# Shaping a nanobody against a peptidase inhibitor I36 protein

The starting design is a 122-residue nanobody lying against a peptidase inhibitor family I36 protein from Streptomycetaceae. All structures and binding effects here come from computation, and none was measured in a lab.

Target sequence: MALASALLGGAFVTPAAAADPNTCPSGKVCGWSGANRTGTRTVHSVTPGCYPITSARSVSNQTSYRIEFWHITTGCGAGTRLLTLQPHTYSDNTRSTATGIAVYAR

Starting nanobody: QVQLQESGGGLVQAGGSLRLSCAASGRTSGIKLMGWFRQAPGKEREFVAAVFWRGGTTYNADSVKGRFTISRDNAKNTVSLQMNSLKPEDTAVYYCAAFVKTRTGREVEIYWGQGTQVTVSS

Predicted complex (target, then binder):
Amino acid sequence: MALASALLGGAFVTPAAAADPNTCPSGKVCGWSGANRTGTRTVHSVTPGCYPITSARSVSNQTSYRIEFWHITTGCGAGTRLLTLQPHTYSDNTRSTATGIAVYAR
Amino acid sequence: QVQLQESGGGLVQAGGSLRLSCAASGRTSGIKLMGWFRQAPGKEREFVAAVFWRGGTTYNADSVKGRFTISRDNAKNTVSLQMNSLKPEDTAVYYCAAFVKTRTGREVEIYWGQGTQVTVSS
């Protein structure tokens, strides 16, 4: 069962819910081409660092790492940070297309 | 289903240049993204540069920005990495990677080459 949260006052917060059962393998990072974990899925094995990903509109972090999702322009850390996912969370809407991730050790 | 073959590695002095090439074969119709990663002894594999196969948008890791240029030849399913102003810290095994959409279209799989050694002497 997934839970979603939102902030009051018109602020936009990507809802983070409970662990992402059955749509992203344990220990992996997943991205989907569509919102709500629809469309084409990419499964990534990651370590701390920066990685390109195929374009994603929903994402899941089933790793023990904290992960930032970016729409990158010229390189890692360049562009717009779309959201940050804590370990074992997901987001059904990145609002813009995620094209890179930054992975942090806890 | 996809095989990647790197070439162009070798020994070069600091300040020099090398050009790496990677040719994809097999089921190449689903390629979405190709790029380069590297791994120095005792370090984890790190991203170097990538290009989206449609549209051609490229991006680089900060450590190589302005020195490395990735380019593609869609007709030959080849990606190349021009490495200029090489430094000893660029010494690593360089791996080609391809992100390939599966036949069903439900997943993207990542394929890796065997790697090519780049050694930059000071």

Numbering is sequential along each chain, with no antibody scheme applied.

The binder's CDR3 loop runs beside a target strand, where binder R106 and V108 form backbone hydrogen bonds with target R41. Nearby, the binder's L33, F47, A50 and Y59 gather around the target's P52, while framework F37 rests on target Y51. Each round makes substitutions in the running best and is compared with it.

## CDR3 at the target's R41 strand

Round 1 tries V108I in CDR3, where the valine pairs with the backbone of target R41 and leans on T42 and T54. The result is a predicted loss, with no reliable pose. Isoleucine adds just a methylene group, and the contacts leave the loss unexplained.

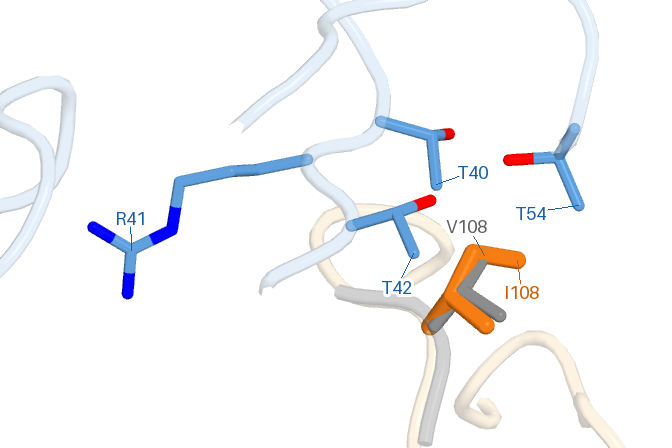
V108I near target T40, R41, T42 and T54, with the old side chain gray, the new one orange and target residues blue. These views use one predicted model apiece and draw its polar contacts as dashes; the text follows the consensus of the predictions, so the two can differ.

Round 2 makes G105T at a CDR3 glycine whose backbone hydrogen-bonds to target T40. The calculation strongly disfavors it and cannot place the binder with confidence. Glycine allows backbone angles that branched threonine resists, so the loop may need that freedom to reach T40.

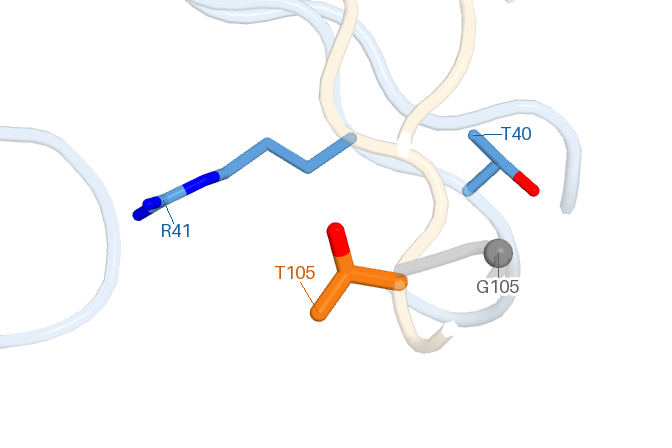
G105T beside target T40 and R41, with the variant laid onto the earlier pose.

In round 3, E107M replaces the CDR3 glutamate that lies along target R41 and forms a salt bridge with it. This is a poorer predicted binder, with an uncertain pose. Methionine has comparable reach but no charge, so losing the salt bridge is the likely cost.

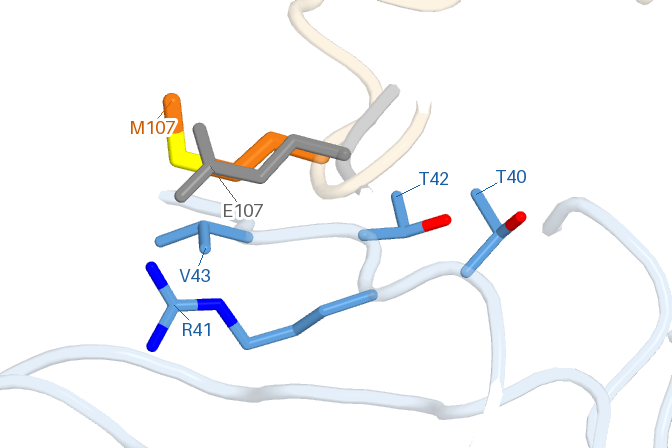
E107M with target T40, R41, T42 and V43.

## CDR2 and the strand pairing

Round 4 combines F52K+V108I. The binder's F52, in CDR2, rests against target T99, and V108 sits on T42 and T54. The pair is predicted to weaken binding, and no dependable pose emerges. Since V108I also loses alone, the lysine's own effect is unclear.

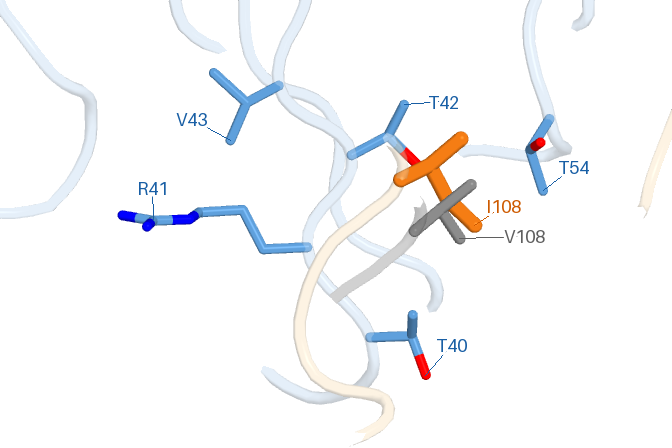
V108I among target T40, R41, T42, V43 and T54.

Round 5 tries F52R+V108I, changing the same ring at target T99 and the same valine on the strand. It brings a large predicted gain and becomes the running best.

Binder R52 keeps the T99 contact and hydrogen-bonds to the backbones of target I53 and T99. I108 retains the valine's contacts and also reaches T40. Only position 52 separates this design from those of rounds 1 and 4, so arginine makes the difference, probably because its broad guanidinium group can bridge backbone carbonyls better than lysine's single amine. Whether isoleucine helps alongside it remains unknown.

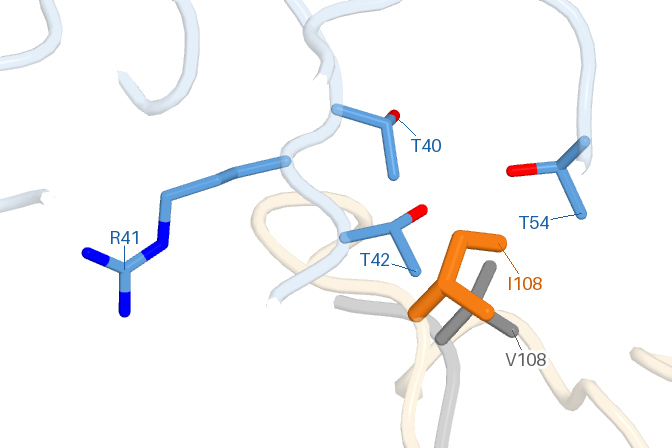
V108I facing target T40, R41, T42 and T54.

Round 6 introduces Y59Q+R106Q+I108Q. In CDR2, Y59 covers target P52 and I72; in CDR3, R106 and I108 pair with R41, and I108 also touches T40, T42 and T54. The variant is far inferior by the score, and its placement is unresolved. Trading an aromatic and an aliphatic side chain for polar amides may spoil the packing, though no single substitution can be blamed.

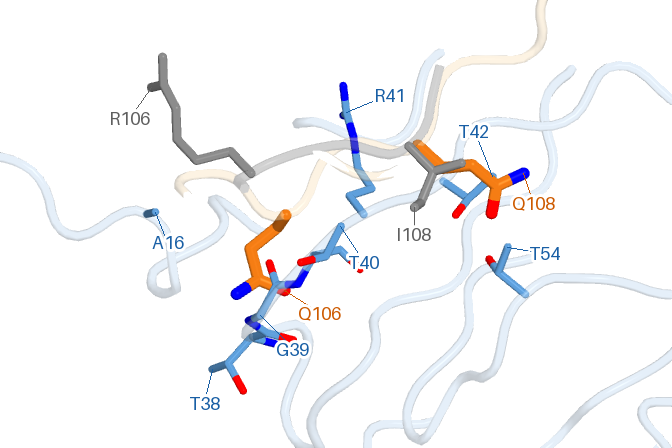
I108Q and R106Q near target T40, R41, T42 and T54, with the variant laid onto the earlier pose.

Round 7 tests A50E, at a CDR2 alanine that now only grazes target P52. A large predicted loss follows, without a trustworthy pose. Glutamate probably brings too much bulk and charge into a tight, nonpolar spot.

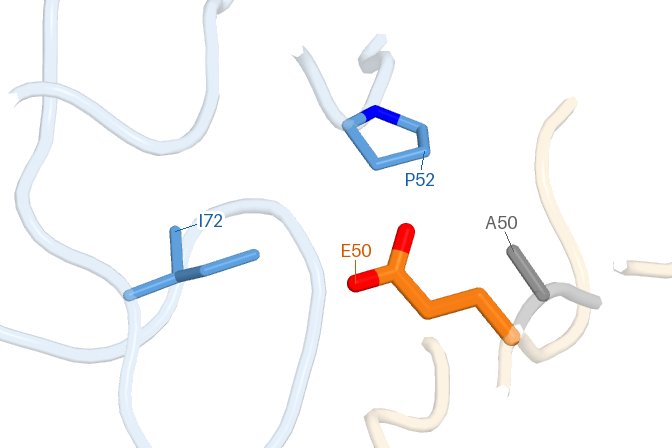
A50E next to target P52 and I72.

## The loops around the contact

Round 8 makes R103S at a CDR3 arginine with no lasting target contact. Predicted binding is essentially unchanged, and the running best stays. The serine makes no steady contact either, which suggests a position facing solvent.

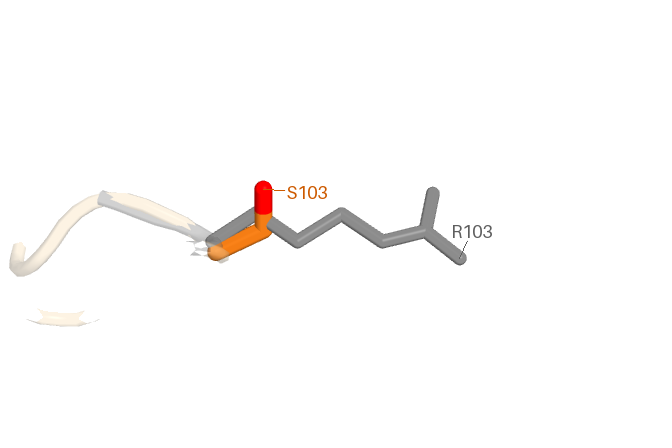
R103S, with no target residue close enough to be drawn.

Round 9 changes CDR3 with K101T+G105R+I108P. K101 lies against target T40, the G105 backbone bonds to that same threonine, and I108 pairs with R41. The calculation heavily disfavors the set and finds no convincing pose. Proline lacks the backbone NH used in strand pairing, and G105 has already fared badly with a side chain, so either could be responsible.

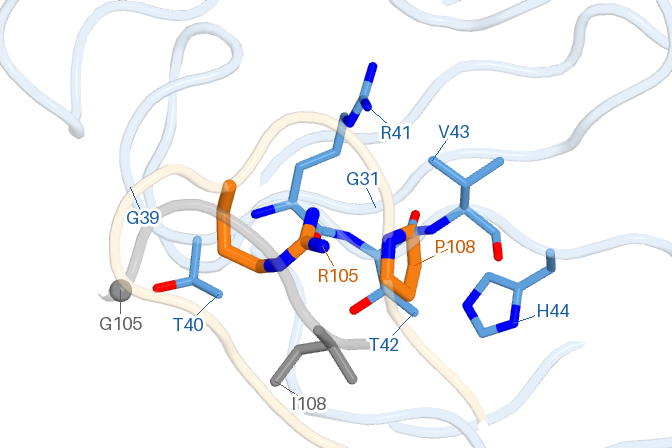
I108P and G105R along target G39 to H44, with the variant laid onto the earlier pose.

Round 10 brings K32Q+G55S+R103S. K32 in CDR1 brushes target T54, while G55 in CDR2 and R103 in CDR3 make no persistent contact. This is a better predicted binder, and all three substitutions carry forward.

Q32 still only skims T54 and neither serine engages the target, although the backbone of framework R45 gains a hydrogen bond to target T47. R103S was neutral alone, which points toward the other substitutions or the combination, but the local contacts offer no clear explanation.

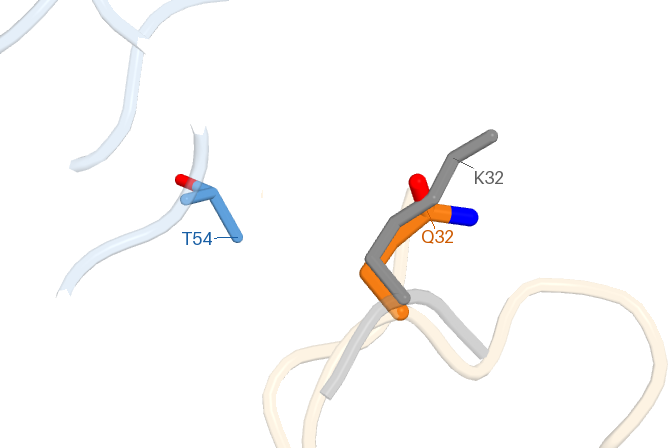
K32Q beside target T54.

## The patch around the target's P52

Round 11 pairs Y59S+F99Y. The binder's Y59 spans target P52, I72 and T74, and F99 in CDR3 sits against T42, H44 and T54. The combination is inferior by the score.

S59 makes only glancing contact with P52 and T74 to C76, and Y99 keeps H44 and T54 but leaves T42. Binder L33 also loses target I53, and the R45 hydrogen bond disappears. Serine probably cannot fill the ring's space, though F99Y may share the cost.

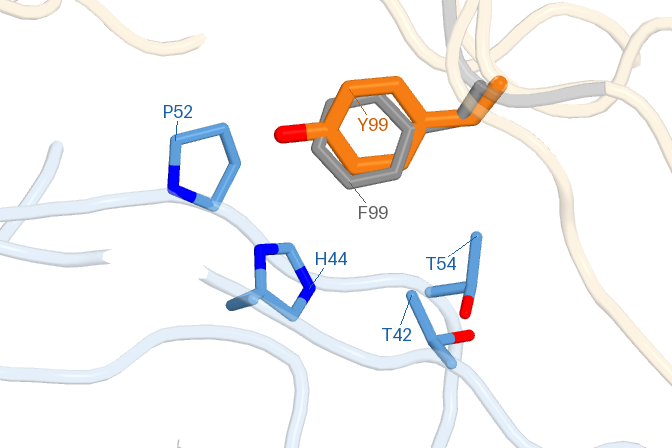
F99Y with target T42, H44, P52 and T54.

In round 12, Y59K+K101S replaces that same tyrosine along with the CDR3 lysine resting on target T40. The pair is predicted to weaken binding greatly, and the pose becomes doubtful. A flexible, charged lysine seems a poor stand-in for a flat ring over P52 and I72, and serine may fall short of T40.

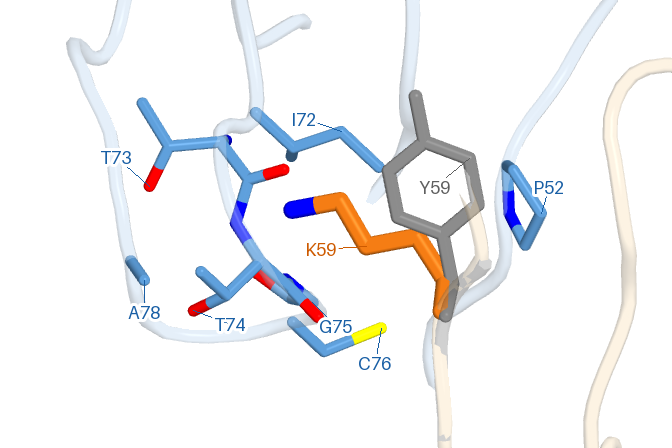
Y59K near target P52 and I72 to C76, with the variant laid onto the earlier pose.

Round 13 tries L33F+T57N+Y59P. L33 in CDR1 nestles against target P52 and I53, T57 in CDR2 lightly meets T73, and Y59 covers P52, I72 and T74. The variant is a much poorer predicted binder, with no settled pose. Phenylalanine could crowd P52, while proline removes the tyrosine ring and may distort the binder's strand; these effects cannot be separated.

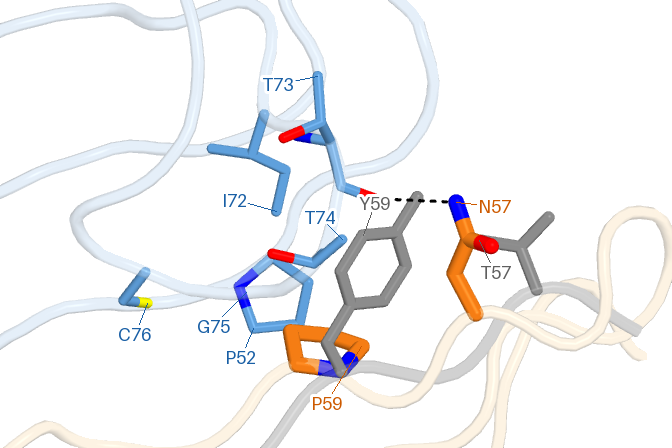
Y59P and T57N near target P52 and I72 to C76.

## CDR3 from target T40 to H44

Round 14 makes R106G+E107D+I108E. R106 and I108 pair with the backbone of target R41, E107 forms the salt bridge, and I108 touches T40 and T42. The outcome is a large predicted loss.

D107 still forms the salt bridge and now touches V43, but G106 gives up its backbone bond. E108 pairs with V43 instead of R41 and hydrogen-bonds to T54, while binder F99 loses T42. The loop appears to have slipped along the strand, suggesting that a salt bridge cannot make up for the original alignment.

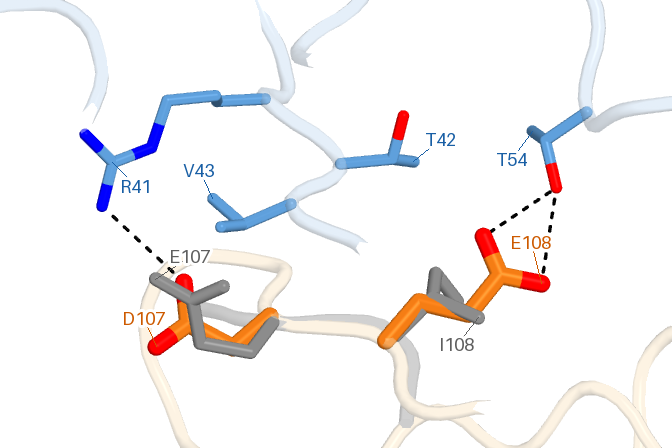
I108E and E107D with target R41, T42, V43 and T54, with the old binder laid onto the new pose.

Round 15 tests I110Y, at a CDR3 isoleucine in only faint contact with target T42, V43 and H44. It is favored by the calculation and becomes the running best.

Y110 settles against H44, probably because its larger, flat ring spans a gap that isoleucine leaves open. The gain comes even though binder E44 loses its contact with target T47 and R52 no longer presses against T99.

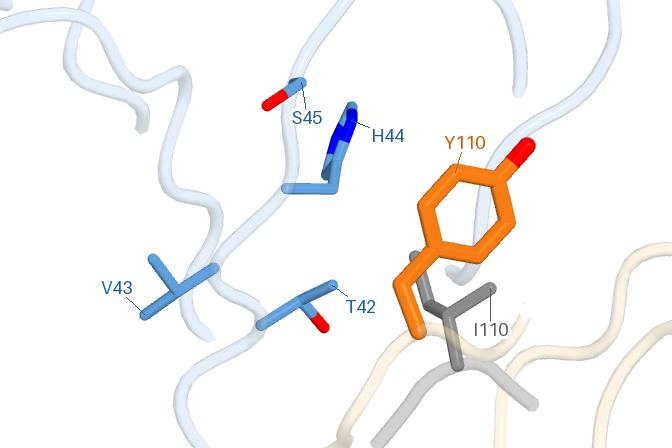
I110Y beside target T42, V43, H44 and S45.

Round 16 combines Y59S+I108L, changing the tyrosine over target P52, I72 and T74 and the isoleucine against T40, T42 and T54. The calculation strongly disfavors it, leaving the pose undetermined. Y59S also featured in round 11's loss, and leucine lacks the beta branching that suits a strand, so both may contribute.

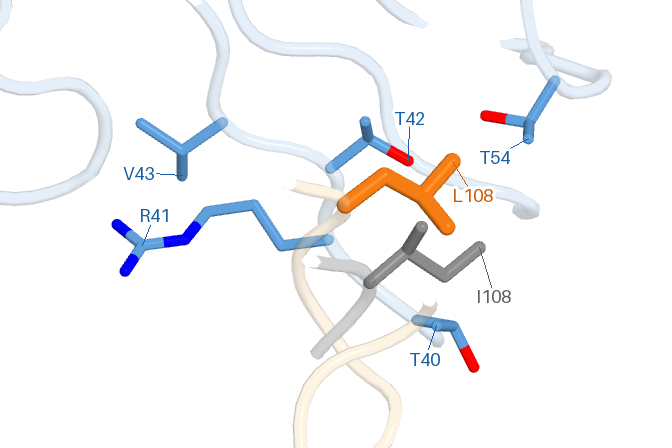
I108L near target T40 to V43 and T54, with the variant laid onto the earlier pose.

## The interface as a whole

The best design overall comes from round 15 and carries K32Q+F52R+G55S+R103S+V108I+I110Y. It is a far better predicted binder than the start, with a confidently modelled interface.

Final nanobody: QVQLQESGGGLVQAGGSLRLSCAASGRTSGIQLMGWFRQAPGKEREFVAAVRWRSGTTYNADSVKGRFTISRDNAKNTVSLQMNSLKPEDTAVYYCAAFVKTSTGREIEYYWGQGTQVTVSS

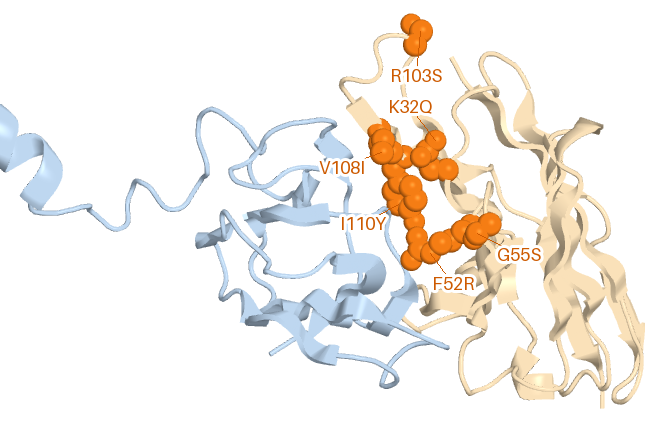
The final complex, with the target pale blue, the binder pale orange and side chains that differ from the start as orange spheres.

The predictions favor a CDR3 that pairs with the backbone of target R41 through binder positions 106 and 108. That means glycine at 105, an acid at 107 for the salt bridge, and a beta-branched hydrophobic residue at 108, with isoleucine supported only alongside R52. They also favor aromatic rings at 99 and 110 against target H44, and arginine at 52 to reach the backbones of target I53 and T99.

Around the target's Y51 and P52, the preferred surface is largely nonpolar: binder L33, F37, F47, a small A50 and the ring of Y59. Every variant lacking Y59 is a predicted loss, though each carries other substitutions too. Binder position 103 tolerates serine. The changes to avoid, by these predictions, are bulk at 105, an uncharged 107, glutamate at 50 and, less certainly, a polar residue or proline at 108.